# Shaping a nanobody against a Photorhabdus tautomerase-like protein

The target is a 4-oxalocrotonate tautomerase-like domain-containing protein from Photorhabdus.

Target sequence: MPIIEYLSLEPAPPEAFLKTICDRIQVILQLAPNHVWSFWHPIDPACFFKPDWETASASAPLVKIRCKSTYSNQAVQDIITCVANGIVEVFGVNRDEIYIVVDRVHPDHLFVRGQLWSQ

Starting nanobody, numbered sequentially rather than by an antibody scheme: EVQLVESGGGLVQPGGSLRLSCAASGFTFSLYAMYWVRQAPGKGLEWVATIIYNGSKQYYVDSVKGRFTISRDNAKKSLYLQMNSLRAEDTAVYYCARIGFDNGRVENLLEGLSYRGQGTLVTVSS

Computed backbone of the complex, before any changes:
């Protein structure tokens, strides 16, 4: 079950954006409905330092993704690409300014649907 | 089906003004950043301006900063470009555009702007 967290100076986009990205990931991973979650974390400007590397003043979100360690490398790359494309579609930011990192969750380190996840 | 229809082009003298419009349909307009791009005669496509989904941030190519203003009306599904202090080098066909990524890599913005209308011609001439 992937969890996508966005850290940004921007206020949260419409829920429809967050849902659209989650729905695309659901298709990629062949998951049941509502098995992909996302959270938007607006950051106080006084606590934020993430200048763009190239030129534009647009502040692309920093993205952190947690997902199960059993997904293939290709599936993880497809999720990353999906999220990056969605950010560009909504915010029109330079794709080169987007940062996405994925952390993998090992078996027995996740409690979900009333039990420990074991593979 | 995604449709973008530009209008408002014409002949104008240097220093003049024009307002371009783009009518959008076939997608949820308010969820997408929108773009103006242009193609001068015999030249390649050039990015002009970007506006984010809610209209709160705009970006411009340096050559039009201070002269052009991009705006949107999400209720009317419309995109606009107000062009002031026009110069001869602004002569081009102007296109309203949206990104059309698939699951592949897109290495350059202009290649990713798959959805464009037929364009509207702006001629700046004495």
């Amino acid at each position: 079950m992937p969890i996508i967290e966005y850290l940004s100076l921007e206020p949260a986009p419409p829920e429809a954006f967050l849902k659209t990205i989650c729905d695309r990931i659901q298709v990629i991973l062949q998951l049941a409905p509502n098995h992909v979650w996302s959270f938007w974390h607006p950051i106080d400007p006084a606590c934020f330092f993430k200048p763009d590397w190239e030129t534009a003043s647009a502040s692309a979100p920093l993205v952190k993704i947690r997902c199960k360690s059993t997904y293939s490398n290709q599936a993880v790359q497809d999720i990353i690409t999906c999220v990056a494309n969605g950010i560009v579609e909504v915010f029109g930011v330079n794709r080169d300014e987007i940062y996405i990192v994925v952390d993998r969750v090992h078996p027995d380190h996740l409690f979900v649907r009333g039990q420990l996840w074991s593979q | 089906e995604v449709q973008l229809v530009e209008s408002g082009g014409g002949l104008v003298q240097p220093g003049g003004s024009l307002r371009l419009s783009c009518a959008a349909s076939g997608f949820t307009f308010s969820l997408y950043a929108m773009y103006w791009v242009r193609q001068a005669p015999g030249k390649g496509l050039e990015w002009v301006a970007t506006i984010i989904y809610n209209g709160s941030k705009q970006y411009y190519v340096d050559s039009v900063k201070g002269r052009f203003t991009i705006s949107r009306d999400n209720a009317k599904k419309s995109l606009y470009l107000q062009m002031n202090s026009l110069r001869a080098e602004d002569t081009a066909v102007y296109y309203c555009a949206r990104i059309g990524f698939d699951n592949g890599r897109v290495e350059n913005l202009l290649e990713g702007l798959s959805y464009r209308g037929q364009g509207t011609l702006v001629t700046v001439s004495s």

All structures and binding effects here are computed, not measured, with a model's score for the interface deciding each comparison.

## The loops facing target V88 to F91

Problem: The starting nanobody is our first reference. Its L31 in CDR1 rests on target P14 and A16, and I99 in CDR3 on target V88. In CDR2, Y53 lies against target P13, P14, V90 and F91, sharing a backbone hydrogen bond with V90. What do L31->V, Y53->L and I99->F do?

Solution: The candidate is far inferior by the score, and the model cannot place it reliably. All three replacements are hydrophobic, so shape probably matters as well as oiliness.

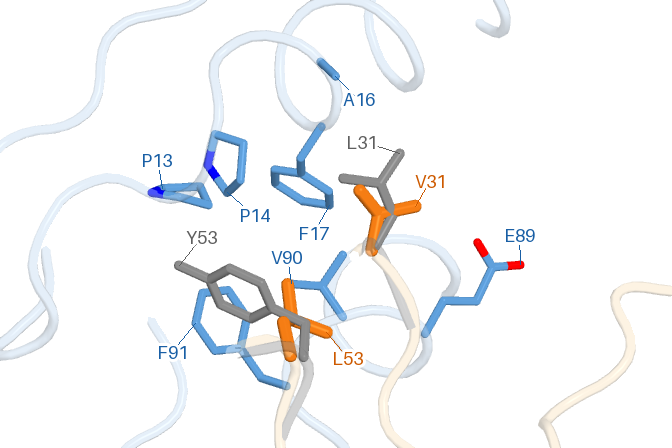
Y53->L and L31->V overlaid on the reference pose near target P14, V90 and F91, with old side chains gray, new ones orange and target residues blue. Dashes in these pictures mark polar contacts in a single prediction; a bond that most other predictions lack is treated as absent in the text.

Problem: Neither G100 nor E107 in CDR3 keeps steady contact with the target. Do G100->N and E107->D matter?

Solution: The score is essentially unchanged, so the reference stays. D107 gains a backbone-mediated hydrogen bond with target R95 while I99 loses target V88, changes that may cancel.

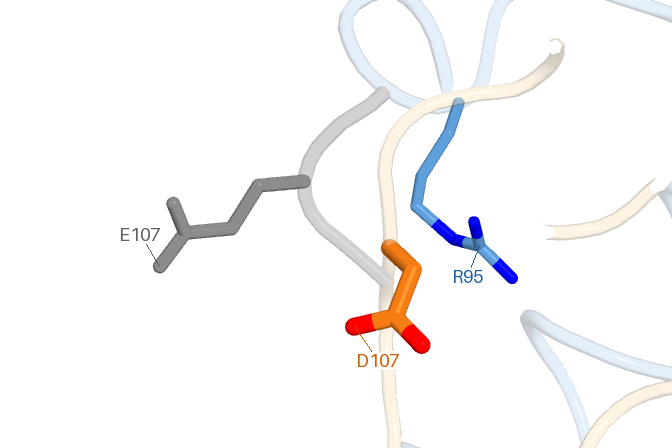
E107->D beside target R95.

Problem: Binder Y32 leans on target E89, A33 forms backbone hydrogen bonds with target E89 and V90, and I99 meets target V88. How do Y32->V, A33->M and I99->L fare?

Solution: By the score they are far inferior, and no dependable binding pose emerges. Paired backbones sit close together, which may leave too little room for methionine at 33.

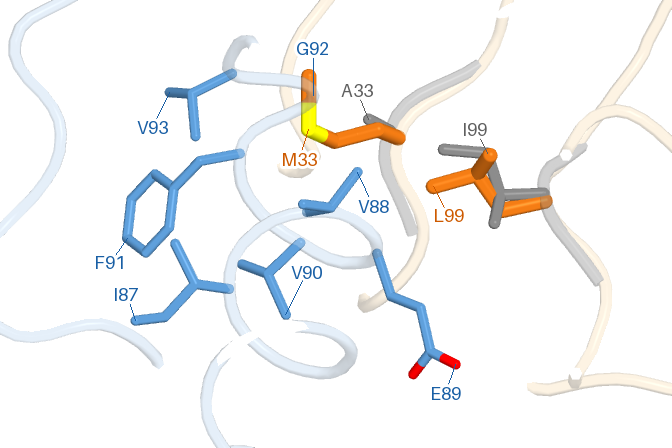
A33->M and I99->L overlaid on the reference pose along target V88 to G92.

Problem: What if Y32->R and Y53->V replace the rings resting on target E89 and on the target's P13, P14, V90 and F91 patch?

Solution: This pair is far inferior by the score, with no trustworthy placement. Arginine could in principle pair with E89, but any such attraction apparently fails to offset losing both rings.

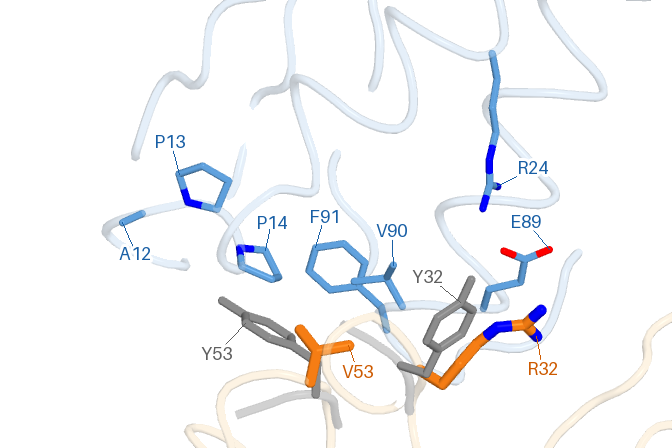
Y53->V and Y32->R near target P14, E89 and F91.

Problem: Binder Y53 covers that nonpolar patch, whereas V106 only grazes target R95. What follows from Y53->M and V106->E?

Solution: The result is far inferior by the score, and its pose is uncertain. Flexible methionine may be a poor substitute for a flat ring, though the new glutamate could also contribute.

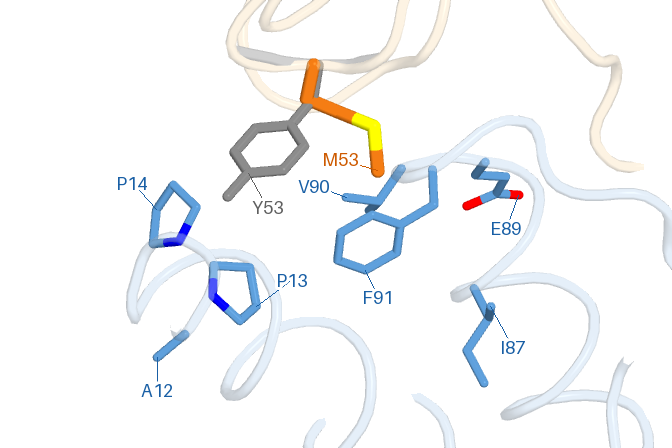
Y53->M overlaid on the reference pose near target P13, P14, V90 and F91.

Problem: A33->S adds a hydroxyl where the binder's backbone meets target E89 and V90, and Y53->F removes one from the ring against target P13 and P14. What is the effect?

Solution: Even these conservative mutations are far inferior by the score, leaving no reliable pose. The tyrosine hydroxyl may matter, or serine may be costly to bury; this candidate cannot separate the two.

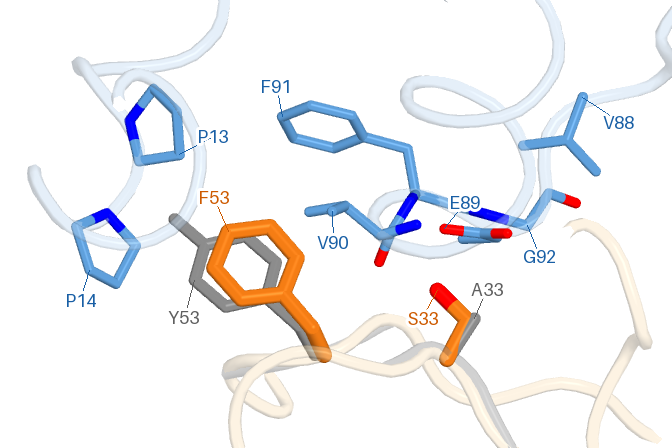
Y53->F and A33->S overlaid on the reference pose near target P14, E89 and V90.

## CDR1 and CDR2 along target E10 to A16

Problem: Binder L31 and Y53 both touch target P14, and Y35 brushes target V88 and G92. How does the interface respond to L31->Q, Y35->V and Y53->T?

Solution: The score rates it far inferior, and the binder has no convincing placement. Small, polar threonine plausibly leaves much of the nonpolar patch uncovered.

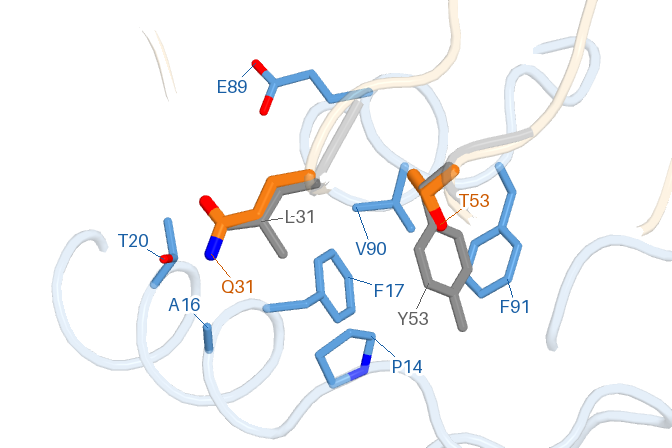
Y53->T and L31->Q overlaid on the reference pose near target P14, A16 and V90.

Problem: Binder I52 sits against target F91, S56 skims target E10, and I99 contacts target V88. What about I52->L, S56->R and I99->H?

Solution: This candidate is far inferior by the score. Without a dependable pose, contacts cannot explain why, although reshaping two hydrophobic packing residues is one possibility.

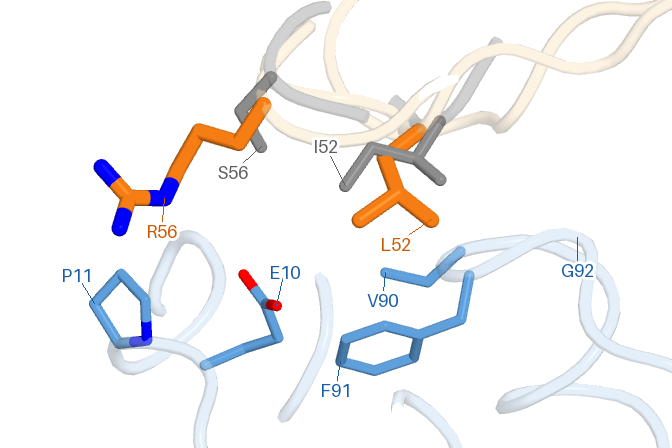
I52->L and S56->R near target E10 and F91.

Problem: Y32->M and Y53->R put long, flexible chains where rings meet target E89 and the patch around target P14. How do they compare?

Solution: They are far inferior by the score, and the model settles on no clear pose. A charge at 53 would probably be expensive to bury against nonpolar residues.

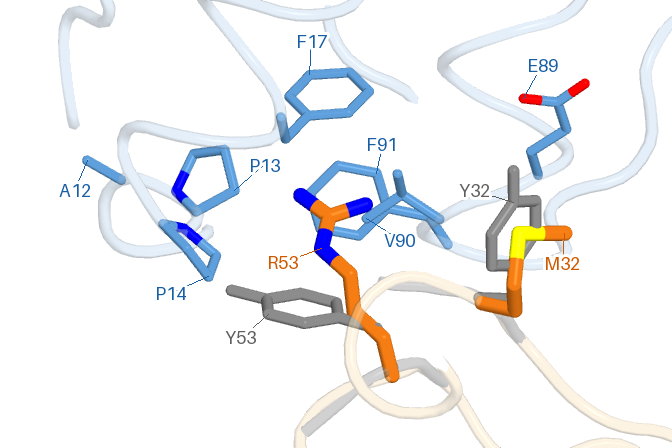
Y53->R and Y32->M overlaid on the reference pose near target P14, E89 and F91.

Problem: Binder L31 contacts target P14 and A16, while Y35 just reaches target V88 and G92. What comes of L31->D and Y35->L?

Solution: The candidate is superior by the score and becomes the reference. D31 keeps target P14, and L35 has no steady partner. Binder A33, T50 and I52 gain packing with target F91, G92 and E10, respectively, while K57 loses its packing on E10. The benefit may come from the neighboring residues settling more closely.

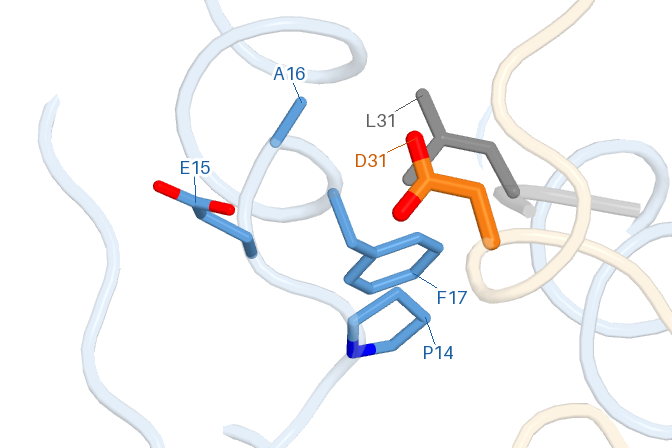
L31->D beside target P14 to F17.

## The backbone pairing and its flanks

Problem: Binder A33 now touches target F91 besides pairing with the target backbone, and Y59 rests on target S57. What happens with A33->L and Y59->Q?

Solution: The pair proves far inferior by the score and cannot be placed with confidence. Methionine, serine and leucine at 33 all accompany large losses, suggesting a tight space, though none is tested alone.

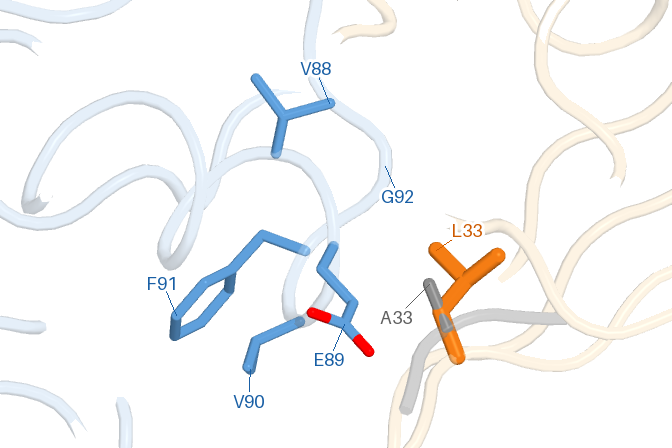
A33->L against target V88 to G92.

Problem: Y32->A removes the ring on target E89, and Y59->F trims the residue on target S57. Where does that leave the binder?

Solution: It is inferior by the score. A32 makes only glancing contact with target E89 and V90, F59 retains S57, and I99 picks up target G92. Lost packing at 32 seems a reasonable explanation.

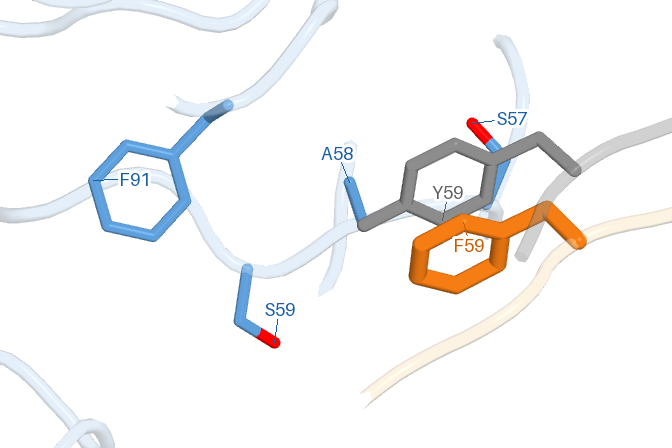
Y59->F near target S57, A58, S59 and F91.

Problem: In the reference, S56 hydrogen-bonds to target E10, I99 touches target V88, and E107 has no lasting contact. What do S56->N, I99->P and E107->D bring?

Solution: Together they are superior by the score, and all carry forward. N56 keeps the E10 bond, D107 remains free, and P99 reaches both target V88 and E89. Proline restricts the backbone and may hold CDR3 in a suitable shape, but its contribution is not isolated.

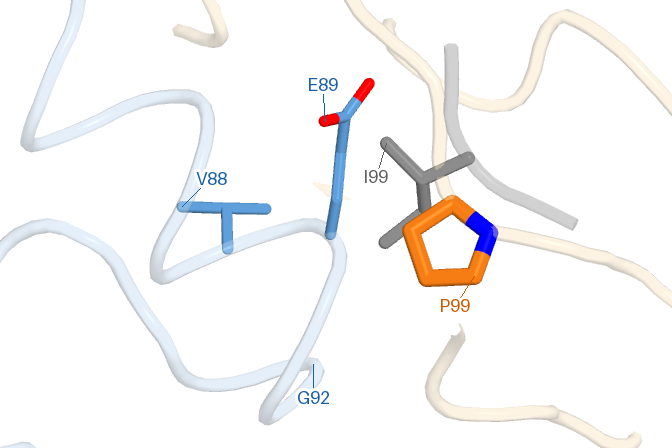
I99->P beside target V88, E89 and G92.

Problem: Binder D31 touches target P14, N56 bonds to target E10, and P99 covers target V88 and E89. How do D31->I, N56->S and P99->L perform?

Solution: By the score, the candidate is far inferior. I31 adds target A16 and F17, and S56 and L99 keep the existing partners, but Y53 loses a hydrogen bond to the backbone of target A12. That bond, or proline's rigidity, may be worth more than extra hydrophobic contact.

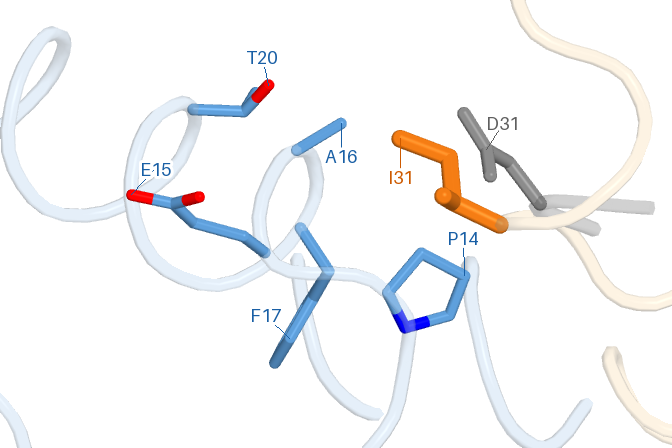
D31->I near target P14, A16 and F17.

## The CDR2 and CDR3 rims

Problem: Binder N56 bonds to target E10, while D102 and D107 currently lack steady partners. Do N56->S, D102->G and D107->Y shift the balance?

Solution: The candidate scores about level, and the reference stands. S56 preserves the bond, and Y107 lightly brushes target N85 and R95. Either small polar residue appears adequate at 56.

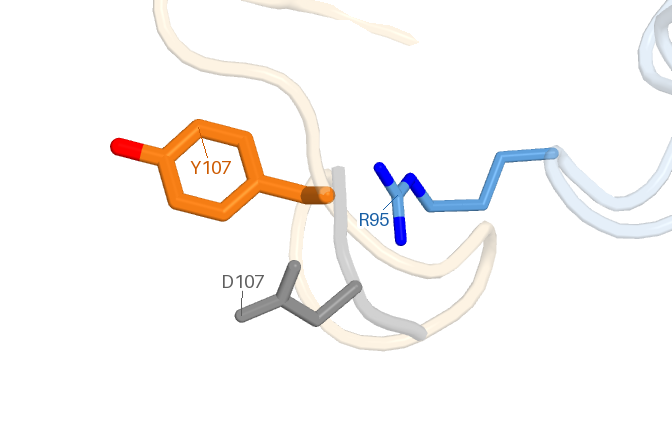
D107->Y beside target R95.

Problem: Binder N54 hydrogen-bonds to target E10, and Y59 lies on target A56 and S57. What results from N54->K and Y59->K?

Solution: The lysines are inferior by the score. Yet K54 and K59 form salt bridges with target E10 and E97, respectively, I52 gains target A58, and Q58 gains a backbone-mediated bond with target S57. Exposed salt bridges may not repay the cost of shedding water and immobilizing long side chains.

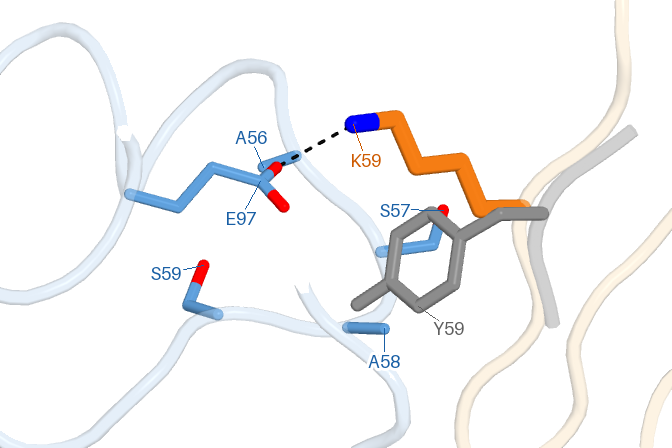
Y59->K near target A56, S57 and E97.

Problem: Binder D31 rests on target P14, V106 grazes target R95, and D107 has no stable contact. What changes with D31->N, V106->Y and D107->F?

Solution: The score hardly moves, and the mutations are not kept. N31 retains P14 and bonds to the backbone of target E15, Y106 skims target N94, and F107 finds no steady partner. The new rings probably bury too little to matter.

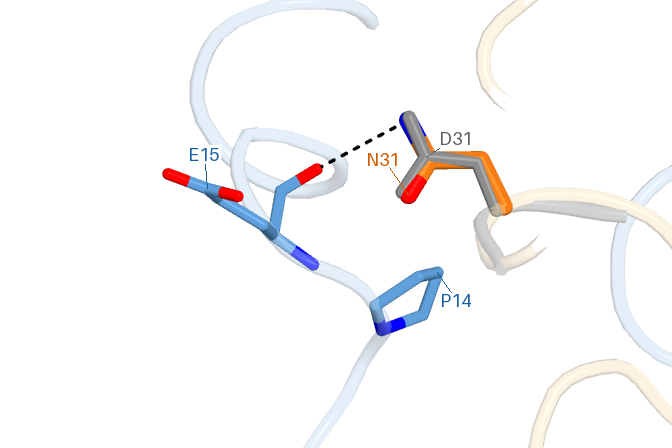
D31->N beside target P14 and E15.

Problem: Binder K57 forms a salt bridge with target E10, Y59 contacts target A56 and S57, and G112 has no steady contact. How do K57->H, Y59->T and G112->A turn out?

Solution: This combination is superior by the score and becomes the reference. H57 rests on target S59, while T59 and A112 hold no steady contacts. In CDR3, R105 now lies against target R95, and L109 gains target V93 and a backbone-mediated bond with target N94. The gain may therefore be indirect, arising from how CDR3 sits.

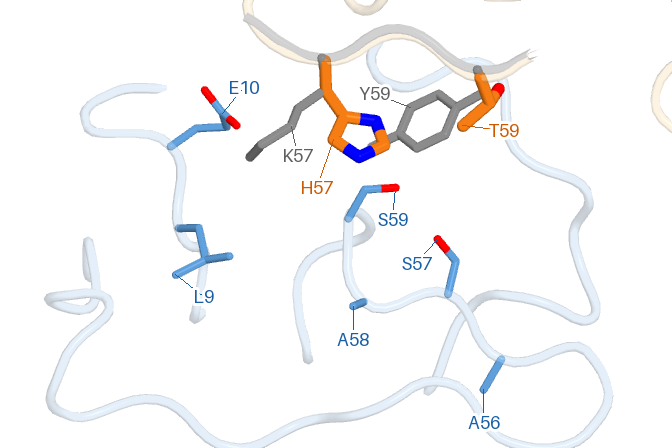
Y59->T and K57->H near target E10 and A56 to S59.

## The whole interface

That candidate is the best overall, carrying L31->D, Y35->L, S56->N, K57->H, Y59->T, I99->P, E107->D and G112->A. It is far superior to the start by the score, with moderate confidence in its predicted interface.

Final sequence: EVQLVESGGGLVQPGGSLRLSCAASGFTFSDYAMLWVRQAPGKGLEWVATIIYNGNHQTYVDSVKGRFTISRDNAKKSLYLQMNSLRAEDTAVYYCARPGFDNGRVDNLLEALSYRGQGTLVTVSS

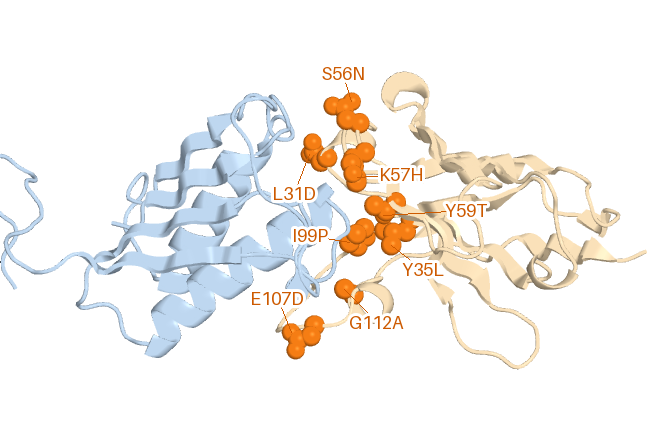
The final complex, with the target pale blue, the binder pale orange and side chains that differ from the start as orange spheres.

The predictions favor a binder that pairs its backbone with target E89 and V90, using a small A33 flanked by aromatic Y32 and Y53. Y53 covers target P13, P14, V90 and F91 and bonds to the backbone of target A12. Binder I52 adds nonpolar packing on target F91, as P99 and F101 do on target V88 and E89.

Around that core, they favor aspartate or asparagine at binder position 31 and short, neutral hydrogen-bonding residues at 54 and 56 for target E10. In the final model, binder L109 lies along target G92 to N94, and D107 forms a salt bridge with target R95, although 107 appears tolerant in earlier candidates.

Because mutations always come in groups, these preferences are inferences. The predictions argue against replacing Y53, enlarging A33, removing the ring at 32, trading P99 for leucine, or adding lysines at 54 and 59 merely to make salt bridges.